Redesigning a minibinder against a DUF695 domain-containing protein

The target, a DUF695 domain-containing protein from Bacteroidales: MSGEWVSGPATSDDGRTVIVTGRLDVDKFRSNRRFAVRVEVTWPYSGSESDAMGMPDKATSTLMEQVTDALADAFRRDPVAVMTGIYTGAGERNWVFYTASTNIFGRKLNEALESFPLLPLKVYCENDPGWAEYDEMSEALPGPGE

The starting minibinder, 72 residues long: MSAEEILEEGRGRITPNEEMRLLQQLKDELGSWEEALEELERILPRNGRGKVRRRSDRSEDDPSSFVRYLNR

The two are predicted to dock like this:
């Protein structure tokens, strides 16, 4: 999987811990200004799929791992988007991307996940040309002194 | 090297999937996610304002939502 990644703990709105995993080497995608739309792919989980602290069970986590690899591979070959962050906890998994085209992103997402069972994913897009969410995420990551 | 040591020393060198596997290993070693997350806070203390909004609370009627994207 491409990139340099680090993880750090953060707190959800409901007070539970979320593990934030962020990509550090994104300047080349950010500086060209073409990746102006943030896409958030969300997998809510609950009940038997969740621990009391809000972490996914092993079976759910294994399938999420396979999804991570499929999404990373899809956009590695055709860089219409870059995966910049992964959030895990408080009863949800989020994959965060910045994309140049939501239409192309959607087609690539469907193609990448074609071999998976129907997953409980929600997809949200928002214009974020300044990468404000990425900067917010970076505040939860270990500092530059690492 | 323990999962704790790899998480602390391996930052920037391991993939997101490898990091999550190590967190699960820490949970298995300590016996619960409560204990594992508490230990992680000691190893990787928060940088002040690490707050995250919940994203699963969005309505399907939100005009920016593509919640049905994979069902087409």
């Amino acid at each position: 999987m491409s990139g340099e990644w680090v993880s750090g703990p953060a707190t959800s709105d409901d007070g539970r811990t979320v593990i934030v995993t962020g990509r550090l080497d994104v300047d080349k995608f950010r500086s060209n200004r073409r990746f102006a739309v943030r896409v958030e792919v969300t997998w809510p989980y609950s009940g038997s799929e969740s621990d009391a602290m809000g972490m996914p069970d092993k079976a759910t986590s294994t399938l999420m791992e396979q999804v991570t690899d499929a999404l990373a591979d899809a956009f590695r070959r055709d860089p219409v988007a870059v995966m910049t962050g992964i959030y895990t906890g408080a009863g949800e998994r989020n994959w965060v991307f910045y994309t140049a085209s939501t239409n192309i992103f959607g087609r690539k997402l469907n193609e990448a996940l074609e071999s998976f069972p129907l997953l409980p994913l929600k997809v949200y897009c928002e214009n974020d040309p300044g990468w404000a969410e990425y900067d917010e995420m970076s505040e939860a990551l270990p500092g530059p002194g690492e | 090297m323990s999962a704790e040591e790899i998480l602390e020393e391996g930052r920037g060198r391991i993939t997101p999937n490898e990091e999550m596997r190590l967190l699960q290993q820490l949970k298995d070693e300590l016996g619960s996610w409560e204990e594992a997350l508490e230990e992680l806070e000691r190893i990787l203390p928060r940088n002040g304002r690490g707050k995250v909004r919940r994203r699963s609370d969005r309505s399907e009627d939100d005009p920016s939502s593509f919640v049905r994207y994979l069902n087409r």

The site spans the target's strands and the helices and loops around them. It offers nonpolar side chains such as W5, I19, M55 and Y87, alongside charged ones such as E40, K58, E65 and E92. The binder meets it with its second and third helices and with long stretches of loop. All structures and binding outcomes here come from computation, not from measurement. Each candidate is made from the current lead, the best design so far, and compared with it.

1. What does Y69->E do in the binder's C-terminal loop? Result: Predicted binding is about the same, and the starting design remains the current lead. The tyrosine only grazes target L109 and N110, and the glutamate finds no lasting partner, so there seems to be little to lose.

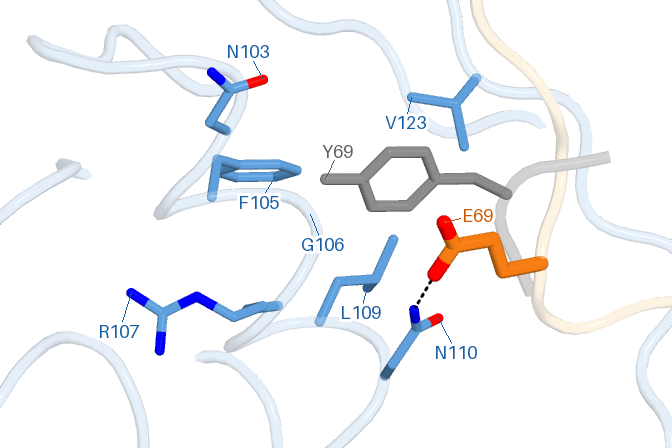
Y69->E near target G106, L109 and N110, with the old side chain gray, the new one orange and target residues blue. These views use one predicted model apiece and draw its polar contacts as dashes; only those that persist from model to model count as bonds in the text.

2. How does E41->Q/F66->Y fare? Result: It performs on a par with the current lead in silico and is not kept. In the binder's third helix, Q41 still rests against target P9 and adds a hydrogen bond to target T17. In the loop, Y66 gives up the phenylalanine's contacts with target V123 and C125. The gain and loss may offset each other.

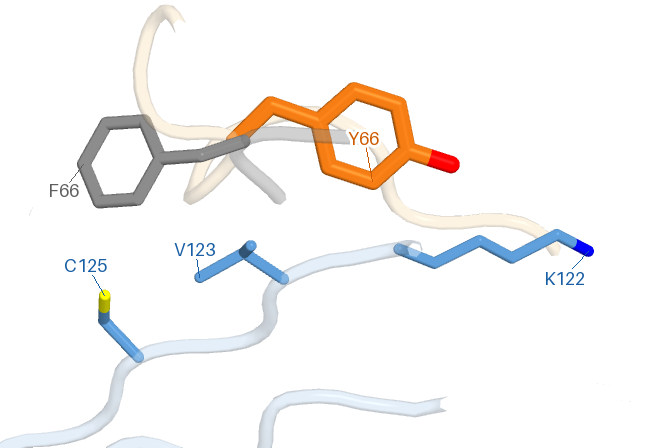
F66->Y beside target K122, V123 and C125.

3. What follows from M20->I, in the binder's second helix? Result: The replacement is predicted to diminish binding sharply and is dropped. Methionine reaches T88 on a target strand, whereas isoleucine meets target S61 instead. Both are nonpolar, so shape is the likely cause: a long, flexible side chain can reach where a shorter, branched one cannot.

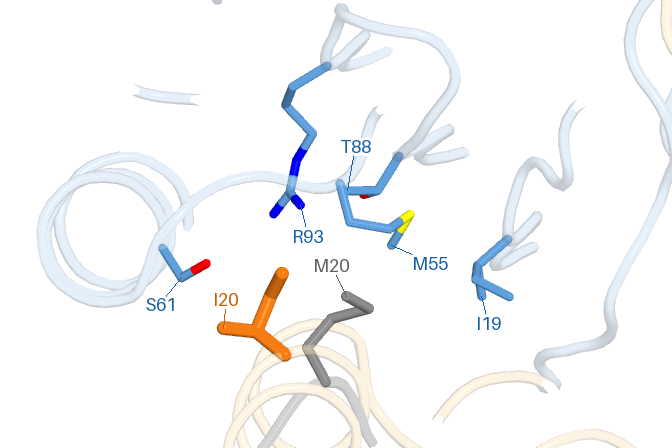
M20->I among target I19, M55, S61 and T88.

4. What is the effect of the loop replacements D62->L/Y69->A? Result: Predicted binding hardly moves, and neither is kept. Leucine meets target V123, where aspartate had no stable partner. Alanine sits against target L109, and its backbone hydrogen-bonds to target N110. New contacts do not necessarily make a better design.

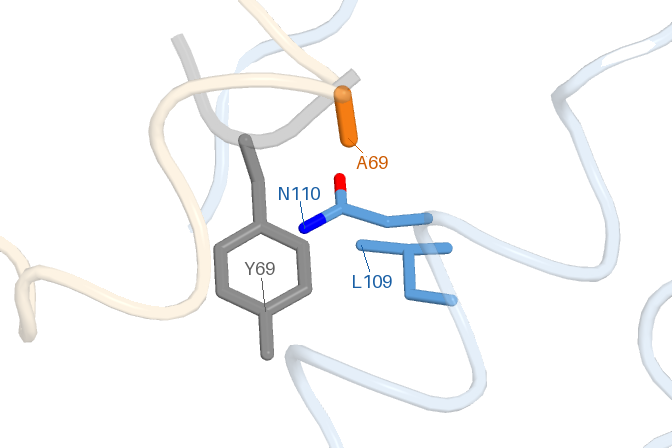
Y69->A near target L109 and N110, with the old binder laid onto the new pose.

5. How does E41->F/S56->P/R58->A compare? Result: It underperforms badly in silico and is discarded. Its pose is too uncertain to interpret. In the current lead, binder E41 touches target P9, binder S56 hydrogen-bonds to target E92 and K122, and binder R58 forms a salt bridge with target E40. Proline lacks serine's hydroxyl and backbone NH, and alanine lacks arginine's charge. Either could unsettle the loop, but no replacement is tested alone.

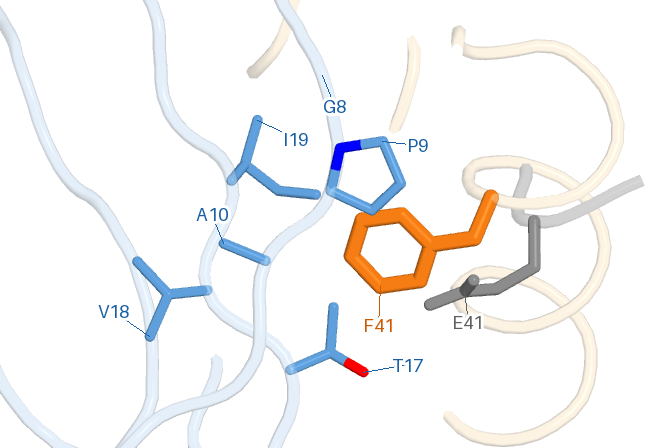
E41->F near target P9, T17 and I19, with the candidate laid onto the earlier design's pose.

6. What does S64->N/S65->Y do in the binder's C-terminal loop? Result: The pair is predicted to boost binding, and this candidate becomes the current lead. Neither serine holds a steady contact. N64 hydrogen-bonds to target Y124 and pairs backbone to backbone with target C125, while Y65 lies along target K122, V123 and Y124. Together they appear to fasten loose loop to a target strand.

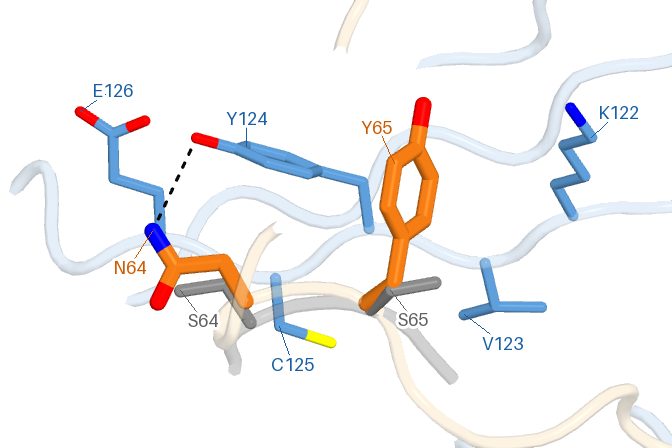
S64->N/S65->Y along target K122 through E126.

7. What about E41->I, in the binder's third helix? Result: The candidate ties with the current lead in silico and is set aside. Isoleucine leans on target P9 just as glutamate does, which suggests that this contact needs no charge.

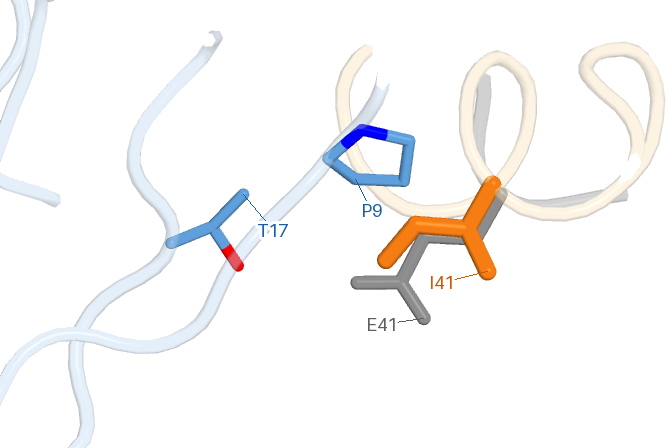
E41->I beside target P9 and T17.

8. How does I14->F fare, in the loop before the binder's second helix? Result: It outperforms the current lead in silico and is carried forward. Isoleucine only brushes target W5, while the larger ring lightly touches target W5, V6, S7 and T21. Elsewhere, binder L70 meets target K122, and binder E19 loses its hydrogen bond to target S7. Broader coverage may help, but such light contacts do not clearly explain the gain.

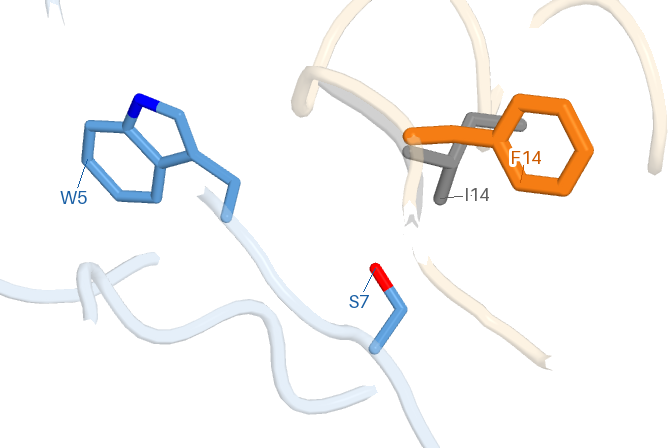
I14->F beside target W5 and S7.

9. What comes of E19->I/L40->Y/R46->G? Result: This combination is predicted to boost binding and becomes the current lead. In the binder's second helix, isoleucine keeps the contact with target S7 and adds target I19. In the third, tyrosine extends leucine's contact with target P9 to target G8 and I19, and hydrogen-bonds to the G8 backbone. Glycine gives up the loop arginine's contacts with target P9, A10, T11 and T17. Better burial of the nonpolar target I19 plausibly outweighs that loss, though the credit cannot be divided.

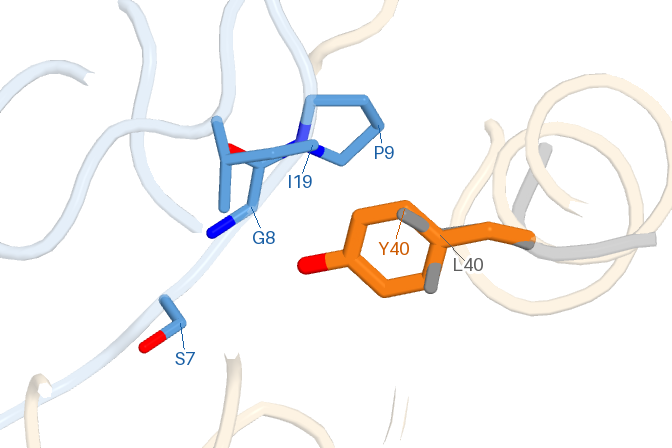
L40->Y beside target S7, G8, P9 and I19.

10. What happens when R54->E reverses a charge in the binder's loop? Result: The candidate underperforms in silico, so arginine stays. Although close to the positive target R16, arginine lies against target A90 and hydrogen-bonds to its backbone. Glutamate instead touches target S12 and approaches the negative target D14, while binder V52 loses its backbone bond to target D13. The reversal seems to exchange one repulsion for another while sacrificing hydrogen bonds.

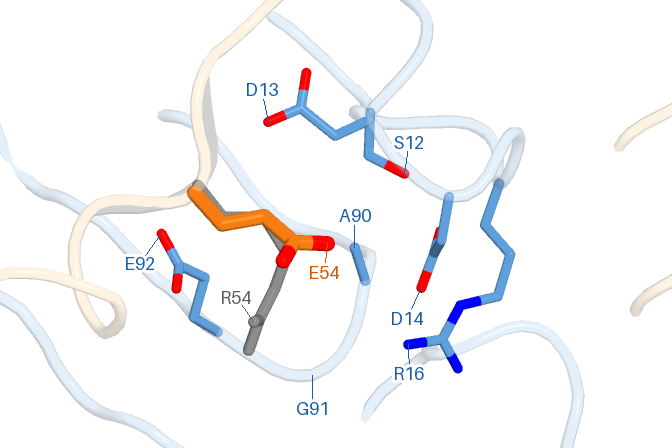
R54->E among target S12, D14, R16 and A90.

11. How does N17->H/Y69->R compare? Result: Predicted binding is essentially unchanged, and the current lead stands. In the binder's second helix, histidine preserves asparagine's contacts with target E65 and T68 and its hydrogen bond to target D69. Binder Y69 by now engages target T102, N103, G106 and N110, and arginine holds none of them. The contacts do not explain why that loss is tolerated.

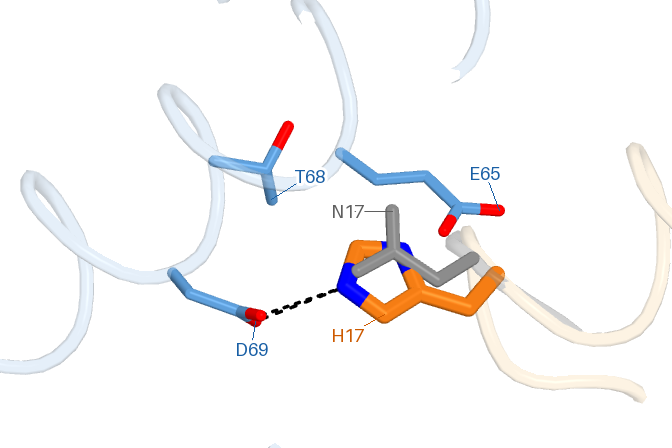
N17->H beside target E65, T68 and D69.

12. What does L37->V do in the binder's third helix? Result: It is predicted to diminish binding and is not kept. The shorter valine retains target T17 but trades target M55 for M53. Binder I19 and Y40 also both lose contact with target I19, so the cost may lie in disturbed packing nearby.

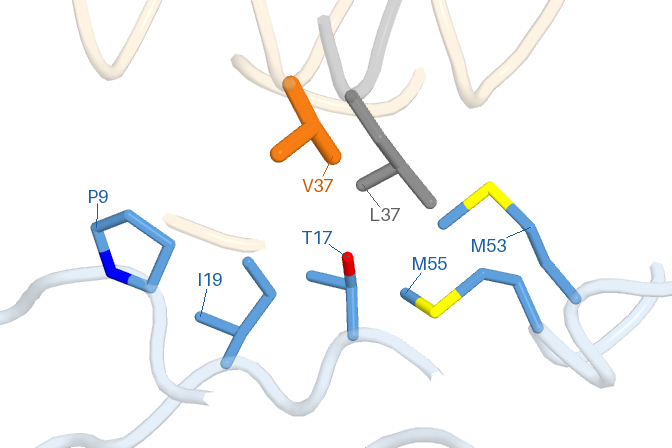
L37->V among target T17, I19, M53 and M55.

13. What is the outcome of Q24->L/N47->I/S56->Y? Result: In silico it underperforms the current lead and is dropped. In the binder's second helix, leucine leaves glutamine's partner, target K58, and merely skims target S61. In the loop, isoleucine loses asparagine's contacts with target L141 and P142. Tyrosine reaches target P44 and K122 and keeps the backbone bond to target E92, but loses serine's side-chain bond to it. Any of these losses could contribute.

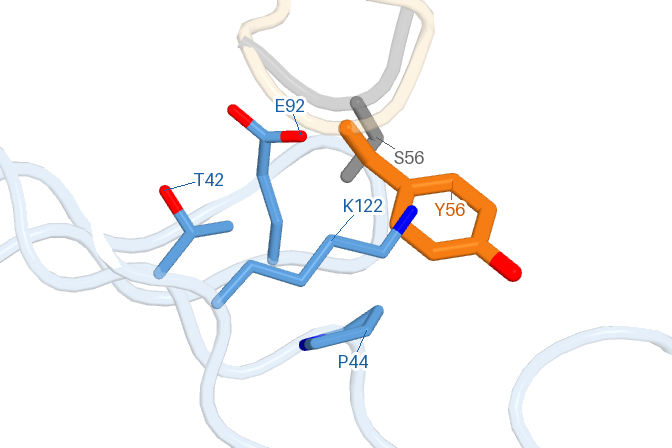
S56->Y near target P44, E92 and K122.

14. How does W33->Y/L37->N/R68->N fare? Result: It comes out about level in silico and is not adopted. In the binder's third helix, Y33 covers target D51, M53 and M55 as tryptophan does, while N37 keeps target T17 but loses M55. In the loop, N68 lacks arginine's hydrogen bond to target N103. Since asparagine and valine at binder position 37 both lose target M55, that loss alone is unlikely to explain the valine result.

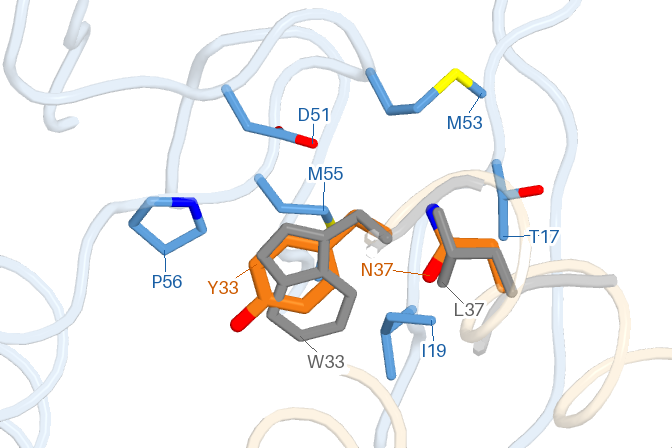
W33->Y/L37->N near target T17, D51, M53 and M55.

15. What follows from Q24->H, in the binder's second helix? Result: No appreciable change in binding is predicted, and glutamine stays. Histidine keeps the contact with target K58, adds target D57, and hydrogen-bonds to target S61 and the P56 backbone. Meanwhile binder M20 exchanges target I19 for P56, which may cancel the benefit.

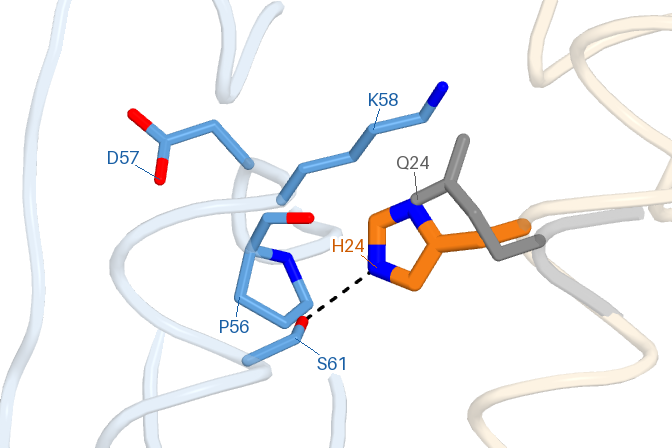
Q24->H beside target P56, D57, K58 and S61.

16. And what does Q24->H/R68->Y do? Result: It roughly matches the current lead in silico and is set aside. Histidine makes the same contacts as it does alone. Like arginine, Y68 hydrogen-bonds to target N103, and it also engages target G106 and N110. Its binder neighbor Y69 gains target L113 but loses packing against T102 and G106, so the loop seems mainly to redistribute its contacts.

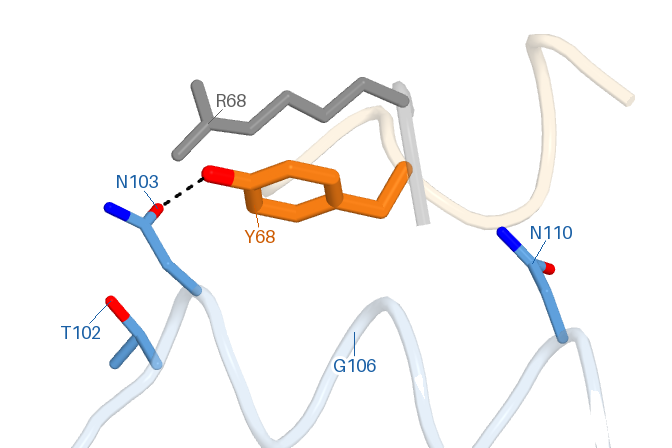
R68->Y near target N103, G106 and N110.

17. What happens when E34->Q removes a charge from the binder's third helix? Result: Predicted binding holds steady, and the current lead is retained. These similarly shaped side chains both rest on target M53, a contact that appears indifferent to charge.

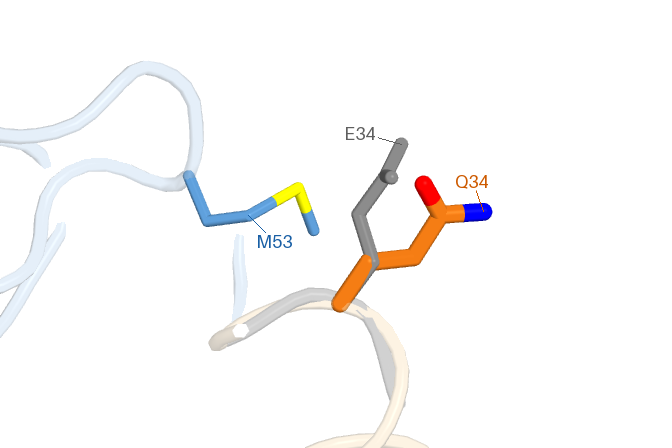
E34->Q beside target M53.

18. How does W33->Y/S56->E/N64->I compare? Result: It is predicted to diminish binding greatly and is discarded. Binder Y33 keeps target M53 and M55 but loses D51. E56 loses serine's hydrogen bonds to target E92, and I64 touches target C125 without asparagine's bonds to Y124 and the C125 backbone. The pose also shifts, and binder L37 leaves target T17 and M55. Because W33->Y is tolerated in candidate 14, the loop replacements are the likelier causes, though neither is isolated.

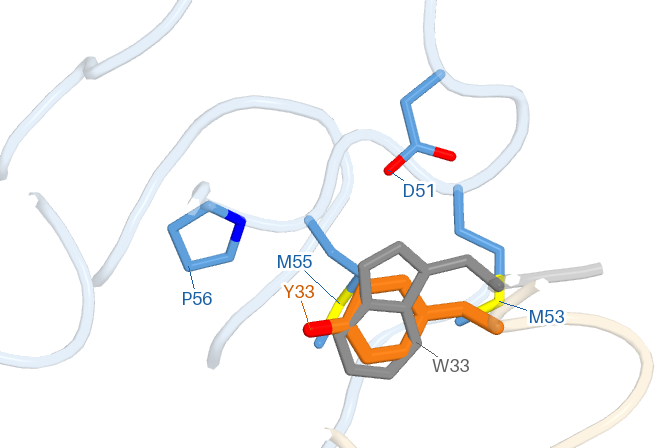
W33->Y near target D51, M53 and M55.

The best design overall is candidate 9, which carries I14->F/E19->I/L40->Y/R46->G/S64->N/S65->Y. It far outperforms the starting design in silico, and its interface is predicted with confidence.

Its sequence: MSAEEILEEGRGRFTPNEIMRLLQQLKDELGSWEEALEEYERILPGNGRGKVRRRSDRSEDDPNYFVRYLNR

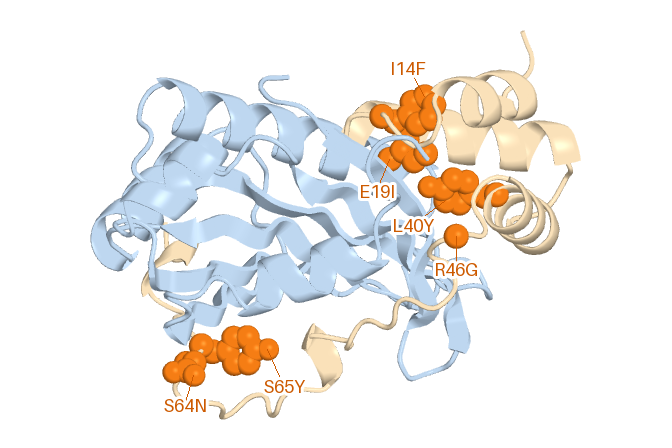
The whole final complex, with the target pale blue, the binder pale orange and the side chains that differ from the start as orange spheres.

What does this target want from a binder? The predictions favor nonpolar coverage of the target's strands around S7, P9 and I19. Isoleucine at binder position 19 and tyrosine at 40, introduced together with glycine at 46, supply it, and phenylalanine is preferred to isoleucine at 14. Binder position 20 appears to need methionine's flexible reach toward target T88, while an aromatic ring at 33 covers target M53 and M55.

Along the binder's long loop, the predictions favor hydrogen bonding. Serine at 56 bonds to target E92, arginine at 54 to the backbone of target A90, and the binder pair N64 and Y65 holds the target strand from K122 to C125. Binder G50 and V52 pair with the target's backbone, and binder R55 and R58 form salt bridges with target E40, though their individual importance is untested.

The predictions argue against the beta-branched replacements M20->I and L37->V, and against glutamate at binder position 54, near target D14. Replacing binder S56 also looks risky: every candidate that does so underperforms in silico, though always alongside other replacements. Binder positions 34 and 69 tolerate the replacements tried, as 41 does glutamine and isoleucine, but none of those brings a predicted gain.